# Tuning a nanobody against Moritella diadenosine tetraphosphate hydrolase

The target is diadenosine tetraphosphate hydrolase from Moritella: MTQFLLHPQLVADTTLVGEFPLCQVLLTNDGNFPWLILVPKINGITEFHELTDEQQAQFLIESNAVSRLLKDGLYADKINIAALGNMVPQLHIHHVARFKEDACWPKPIWGQLPPISRTPEQAAQLITIISTTLKAGFISR

The starting nanobody, numbered sequentially rather than by an antibody scheme: EVQLVESGGGLVQAGGSLRLSCVASGIKLSKRTVAWYRQPPGNERDWVATIVGEKIFYADSVKGRFTVSRDNAKNTLYLQMNSLEPEDTATYYCWDLRRKIWGQGTLVTVSS

Structure prediction before any mutation:
Amino acid sequence: MTQFLLHPQLVADTTLVGEFPLCQVLLTNDGNFPWLILVPKINGITEFHELTDEQQAQFLIESNAVSRLLKDGLYADKINIAALGNMVPQLHIHHVARFKEDACWPKPIWGQLPPISRTPEQAAQLITIISTTLKAGFISR
Amino acid sequence: EVQLVESGGGLVQAGGSLRLSCVASGIKLSKRTVAWYRQPPGNERDWVATIVGEKIFYADSVKGRFTVSRDNAKNTLYLQMNSLEPEDTATYYCWDLRRKIWGQGTLVTVSS
Repeated sequence: MTQFLLHPQLVADTTLVGEFPLCQVLLTNDGNFPWLILVPKINGITEFHELTDEQQAQFLIESNAVSRLLKDGLYADKINIAALGNMVPQLHIHHVARFKEDACWPKPIWGQLPPISRTPEQAAQLITIISTTLKAGFISR
Repeated sequence: EVQLVESGGGLVQAGGSLRLSCVASGIKLSKRTVAWYRQPPGNERDWVATIVGEKIFYADSVKGRFTVSRDNAKNTLYLQMNSLEPEDTATYYCWDLRRKIWGQGTLVTVSS
């Protein structure tokens, strides 16, 4: 009934790629990493355990699709997954492609580097790869 | 040291063809996301095409006219450009996602 509202800080920091049945898929504007955020399209949810069992199962399907994109499609060495809600309480789950040569390896990326902007064309490149590769009910935006 | 070196640019008439090369050193292209971009005179860089493993993605503006290929033995990425138009005039660059490095560019001029 009520339209889903993405938190203003997530709007400011990301570009909407598209959506799964449960989550919006956001590409971060920080060009240091291939870095996607999944946001369950449910107003008022701040923690993962507040999702129903069926929603949690659906989240794993969508999270696994993103993880396969990053690991197998973009050749990441590892994927880092985190829900860090201290500043933005709306539930959002980071999926970060990590490379052994990346600037932060082996540390977590948060608090390590100033963001660098993607150009619109670098964003378009990544969005095309993501949109074309994702399945599991994904609809590009 | 990691380097990408583009070559094969030049002057070509509209309707013509040209093949660009991007030779990589310090990295192996076979398991990489590597892209072609172009910068028209006085404009921003535009995405042209990307190869990811065995999959190739093209910008709409070049679909059907441009073909990317890779020779793993020579560690070289190619851009075959057919049916060239004056709007394809640009400096063409290759770019590696993982290291976030650019080549120096090669100029393509398409005359009418």

All structures and binding effects here are computed, and none has been checked by experiment.

## 1. Trp95→Leu

Trp95, in the nanobody's CDR3, only grazes Gln122 and Gln125 on a target helix. With leucine there, computed binding goes down, and the starting design remains the current lead. The mutant has no reliably modeled binding position. Since tryptophan makes so little contact, its ring may serve to support the nanobody's own binding surface.

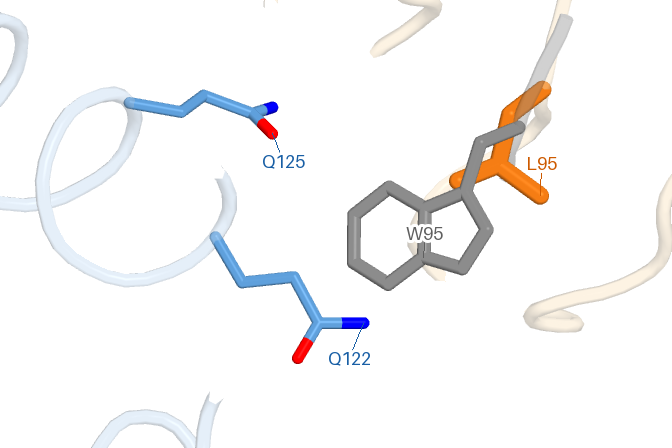
Trp95→Leu near target Gln122 and Gln125, with the old side chain gray, the new one orange and target residues blue. In every panel, a dashed line is a polar contact in that particular model; some don't hold up in repeat predictions, and the text doesn't count them.

## 2. Thr33→Val

Thr33 in CDR1 lies just within reach of target Leu74, Gln125 and Ile129. The valine mutant is predicted to bind more tightly and becomes the current lead. Val33 rests against target Leu74, while nanobody Val52 shifts from target Ile129 to Tyr75. Exchanging a hydroxyl for a methyl at nearly constant size probably suits this largely hydrophobic patch.

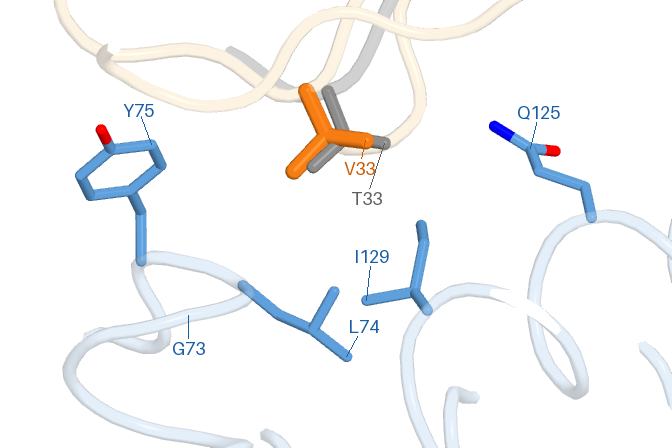
Thr33→Val with target Leu74, Tyr75, Gln125 and Ile129.

## 3. Leu97→Trp

Leu97 in CDR3 brushes target Pro34, Leu74 and Phe99. Computed binding drops sharply with tryptophan, so leucine stays. No convincing complex emerges, which suggests that the space among these hydrophobic residues cannot take a broad indole ring.

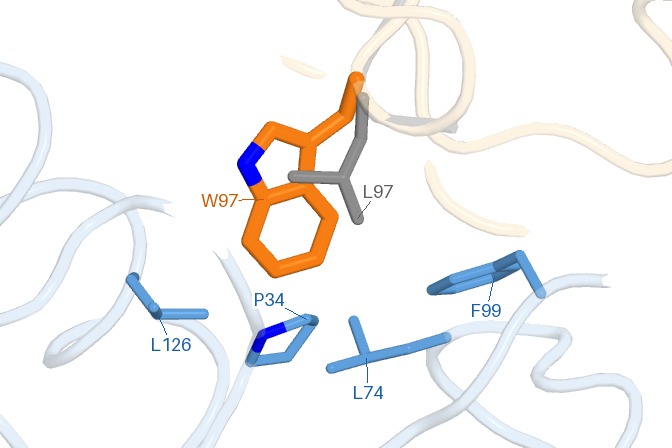
Leu97→Trp among target Pro34, Leu74, Phe99 and Leu126.

## 4. Gly53→His

Gly53 in CDR2 hydrogen-bonds through its backbone to target Tyr75. Histidine leaves computed binding essentially unchanged and is not carried forward. It lies against target Gly73 and Tyr75 and forms hydrogen bonds with Tyr75 and the Asp72 backbone. These additions may be offset by the cost of stripping water from histidine or of giving up glycine's backbone freedom.

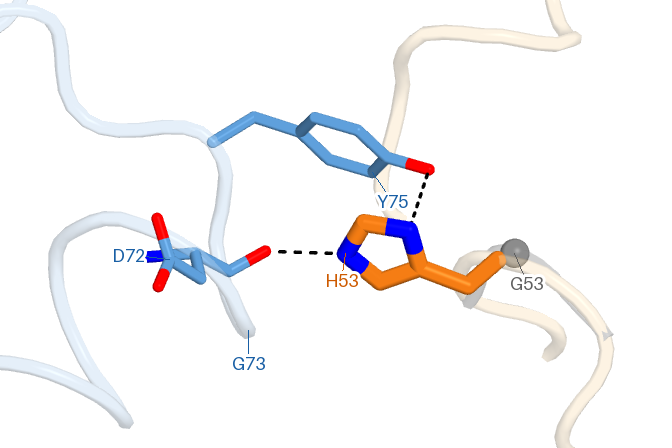
Gly53→His beside target Asp72, Gly73 and Tyr75.

## 5. Gly53→Leu

The same glycine, with its backbone bond to target Tyr75, now becomes leucine. This substitution is computed to be unfavorable, and Gly53 remains. Leucine contacts target Asp72, Gly73 and Tyr75, but the hydrogen bond disappears. A side chain here plausibly carries a cost that histidine repays with polar bonds and leucine cannot.

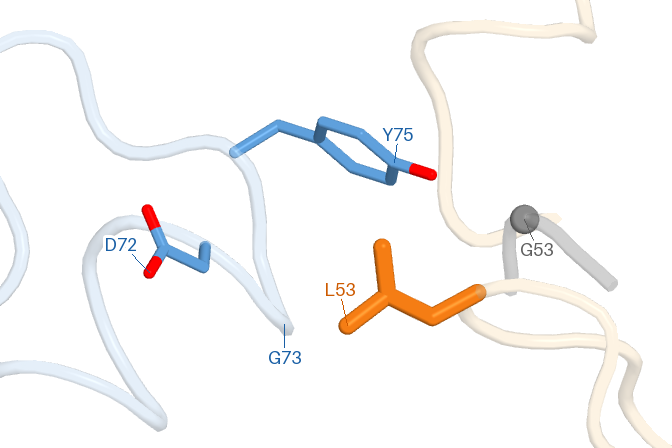
Gly53→Leu beside target Asp72, Gly73 and Tyr75.

## 6. Arg98→Asn

Arg98 in CDR3 forms salt bridges with target Asp77 and Glu101, leans on Phe99 and hydrogen-bonds to the Tyr75 backbone. The asparagine mutant is predicted to bind far more weakly and is set aside. Its placement on the target becomes uncertain, likely because a short, neutral amide cannot span two carboxylates as the long, positively charged arginine does.

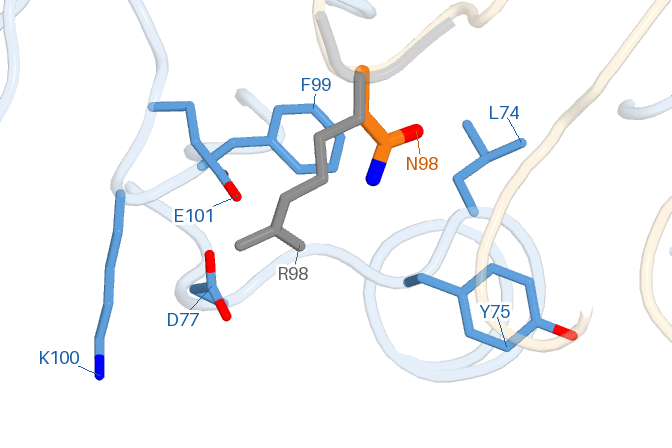
Arg98→Asn with target Tyr75, Asp77, Phe99 and Glu101.

## 7. Phe57→Leu

Phe57 in CDR2 covers Thr128, Ile129 and Thr132 along the target helix. Leucine lowers computed binding, so the current lead keeps phenylalanine. The same target residues stay in contact, but nanobody Trp47 loses touch with target Glu121, and nanobody Val52 with target Tyr75. A flat ring probably covers this helical surface more fully than a smaller, branched chain.

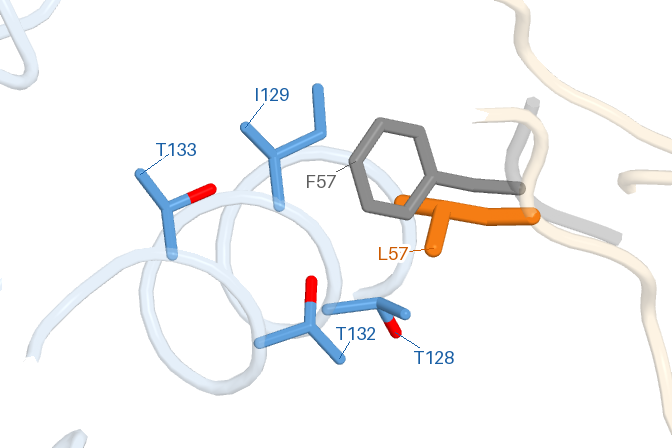
Phe57→Leu against target Thr128, Ile129 and Thr132.

## 8. Val33→Tyr

Val33, carried forward in CDR1, sits against target Leu74. Tyrosine is computed to be strongly unfavorable, and valine stays. The mutant finds no well-defined binding arrangement. A site that accommodates threonine and prefers the similarly sized valine is probably too tight for a phenol ring.

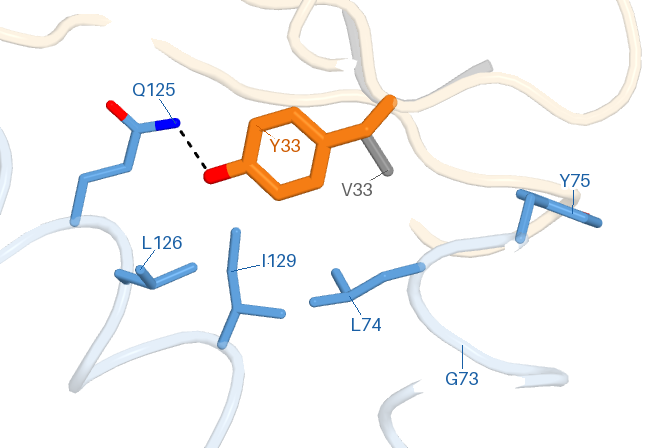
Val33→Tyr near target Leu74, Tyr75, Gln125 and Ile129.

## 9. Val52→Tyr

In the current lead, Val52 of CDR2 contacts target Tyr75. Computed binding falls steeply when it becomes tyrosine, so the substitution is dropped. The modeled complex is too uncertain to assign new contacts. A rigid ring with a polar tip may fit poorly among the nonpolar target side chains nearby.

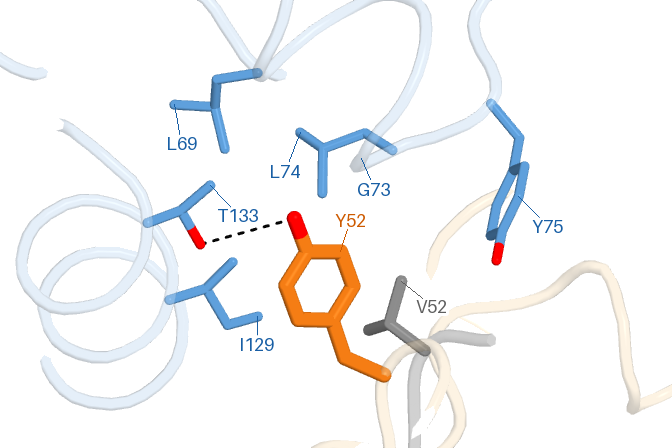
Val52→Tyr with target Leu69, Gly73, Tyr75 and Ile129.

## 10. Phe57→Tyr

This substitution adds a hydroxyl to the CDR2 ring lying over target Thr128, Ile129 and Thr132. Predicted binding holds about level, and Phe57 is retained. Tyrosine keeps the same partners on the helix. Taken with the leucine mutant, this suggests that the aromatic ring matters and the hydroxyl is merely tolerated.

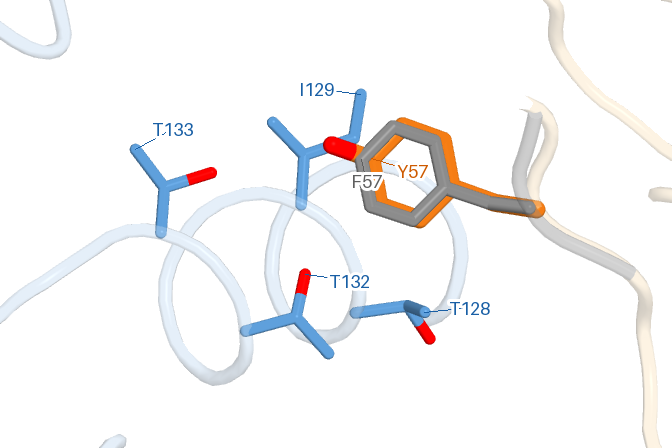
Phe57→Tyr against target Thr128, Ile129 and Thr132.

## 11. Lys100→Val

The nanobody's Lys100, in CDR3, hydrogen-bonds to the backbone of Gly31 and Asn32 in a target loop. With valine, the nanobody is predicted to bind more weakly, so lysine stays. No dependable binding geometry results. Valine is short and has no amino group to offer backbone carbonyls, so it probably releases this loop.

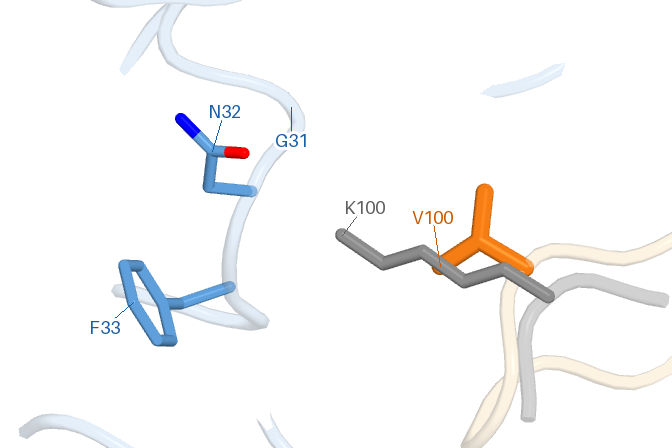
Lys100→Val near target Gly31, Asn32 and Phe33.

## 12. Arg99→Gly

Arg99 in CDR3 lies against target Glu101 and forms a salt bridge with it. Removing the side chain makes little difference to computed binding, and the current lead is unchanged. Gly99 has no lasting target contact, but nanobody Arg32 now pairs with target Glu101, and nanobody Leu97 meets target Leu126. Such compensation may be why this arginine seems more dispensable than Arg98.

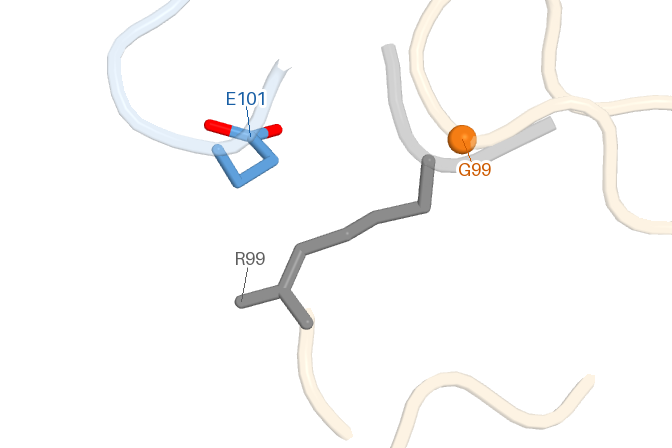
Arg99→Gly beside target Glu101.

## 13. Leu97→His

Histidine replaces the CDR3 leucine that lightly contacts target Pro34, Leu74 and Phe99. Computed binding goes down, and Leu97 is kept. As with tryptophan, the nanobody cannot be placed with confidence. Both results suggest that this nonpolar spot prefers a moderate aliphatic side chain to a bulky or polar ring.

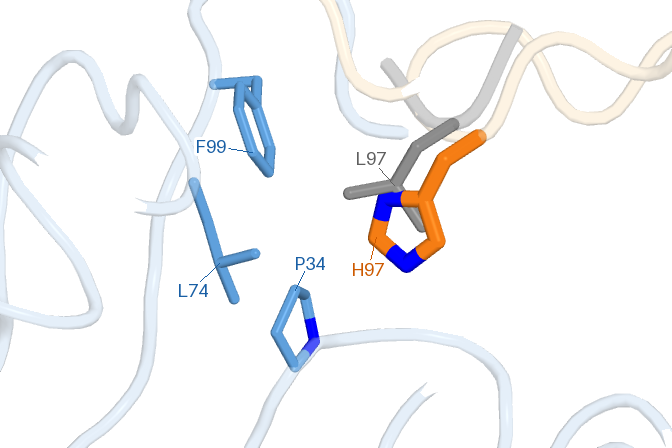
Leu97→His among target Pro34, Leu74 and Phe99.

## 14. Val52→Phe

Nanobody Val52, still resting on target Tyr75, becomes phenylalanine. The change is computed to be unfavorable and is not kept. The ring reaches target Gly73, Leu74, Ile129 and Thr133, but nanobody Gly53 loses its backbone bond to target Tyr75, and nanobody Trp47 leaves target Thr128. Fitting a rigid ring here seems to disturb neighboring interactions, consistent with the tyrosine result.

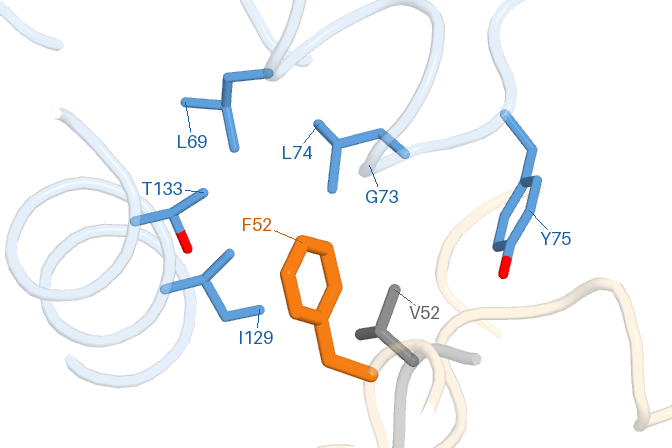
Val52→Phe with target Gly73, Leu74, Ile129 and Thr133.

## 15. Ala35→Asn

Ala35 in CDR1 makes only glancing contact with target Gln125. Weaker binding is predicted for asparagine, so alanine remains. Asn35 does hydrogen-bond to that glutamine, while nanobody Arg98 loses its bond to the target Tyr75 backbone. The new bond may not repay the cost of burying a larger, polar group.

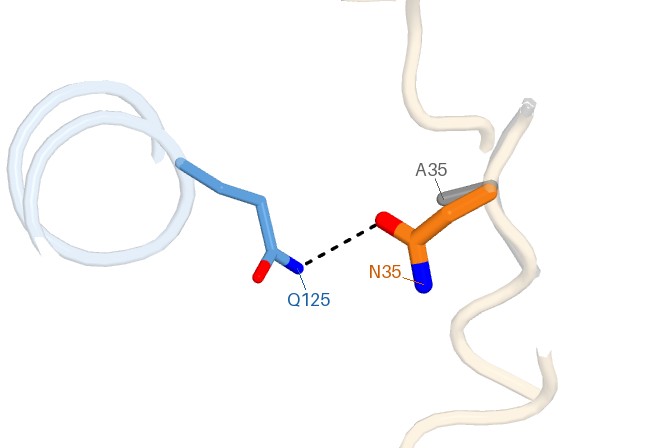
Ala35→Asn beside target Gln125.

## 16. Arg32→Ser

Arg32 in CDR1 just skims target Tyr75. With serine, computed binding goes up substantially, and this mutant becomes the current lead. Ser32 itself hardly engages the tyrosine either, but nanobody Val33, Leu97 and Lys100 gain close contacts with target Tyr75, Leu126 and Asn32, respectively. The serine's own contacts do not explain the gain. Shedding a long, charged side chain may let the surrounding loops settle closer.

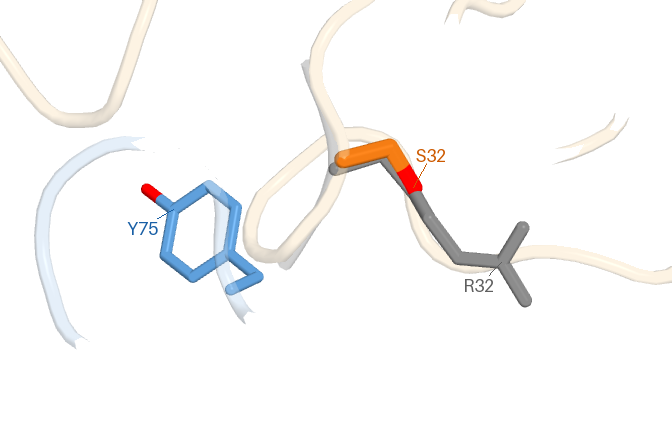
Arg32→Ser beside target Tyr75.

## 17. Lys100→Leu

Nanobody Lys100 now contacts target Asn32 and Ile116 and hydrogen-bonds to the Asn32 backbone. Leucine is computed to be highly unfavorable, and lysine is retained. Leu100 still touches target Asn32 but makes no hydrogen bond, and contacts shift elsewhere, with nanobody Val33 parting from target Tyr75. Together with the valine mutant, this implies that nonpolar contact cannot replace lysine's reach and charged tip.

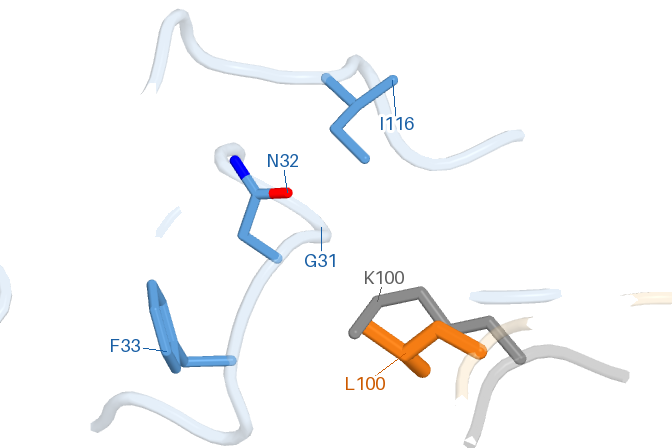
Lys100→Leu near target Gly31, Asn32, Phe33 and Ile116.

## 18. Val52→Met

Val52 in CDR2 now lies against target Gly73 and Tyr75. The methionine mutant is predicted to bind more tightly and takes over as the current lead. Met52 contacts target Leu69, Gly73 and Ile129, and nanobody Thr50 also meets that isoleucine, although nanobody Leu97 loses target Leu126. A flexible, unbranched side chain can probably extend between the target's helices in a way that rigid rings cannot.

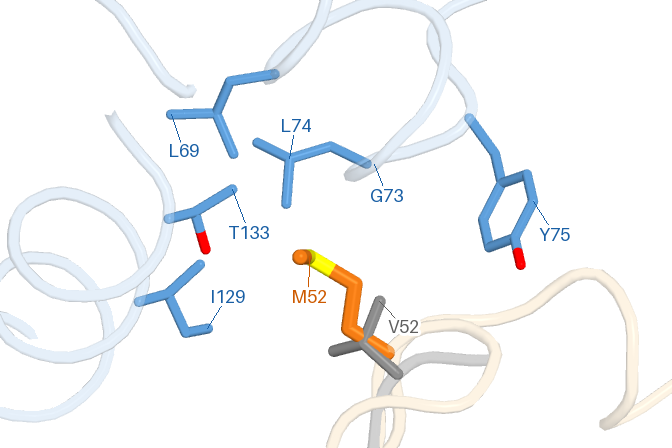
Val52→Met with target Leu69, Gly73, Tyr75 and Ile129.

## The final design and what the target favors

The best design overall carries Arg32→Ser/Thr33→Val/Val52→Met and is predicted to bind far more tightly than the starting nanobody, with a confidently modeled interface.

Its sequence: EVQLVESGGGLVQAGGSLRLSCVASGIKLSKSVVAWYRQPPGNERDWVATIMGEKIFYADSVKGRFTVSRDNAKNTLYLQMNSLEPEDTATYYCWDLRRKIWGQGTLVTVSS

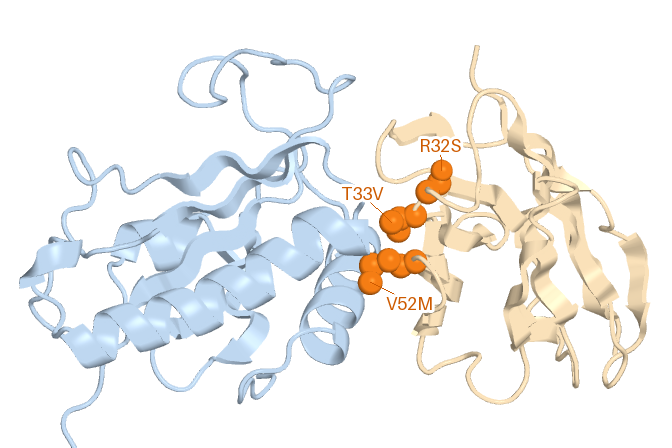
The whole final complex, with the target pale blue, the nanobody pale orange and the Arg32→Ser/Thr33→Val/Val52→Met side chains as orange spheres.

The predictions favor well-fitted hydrophobic side chains over target Leu69, Leu74, Tyr75 and Ile129: compact valine at nanobody position 33 and flexible methionine at 52. Beside them, serine is much preferred to arginine at 32. Position 57 favors phenylalanine or tyrosine over target Thr128, Ile129 and Thr132. The nanobody's framework residues Tyr37 and Trp47 meet the same helix around target Glu121 and Gln125, though neither is varied here.

On the target's loops, the models favor long, positively charged CDR3 side chains: Arg98 for target Asp77 and Glu101, and Lys100 for the backbone of target Gly31 and Asn32. Nanobody Arg99 appears less critical.

The predictions argue against aromatic rings at nanobody positions 33, 52 and 97, leucine in place of Gly53, Phe57 or Trp95, asparagine in place of Ala35, and shorter, neutral residues at 98 or 100. An added contact alone does not ensure better computed binding, and the favored side chains seem to be those that also leave their neighbors well seated.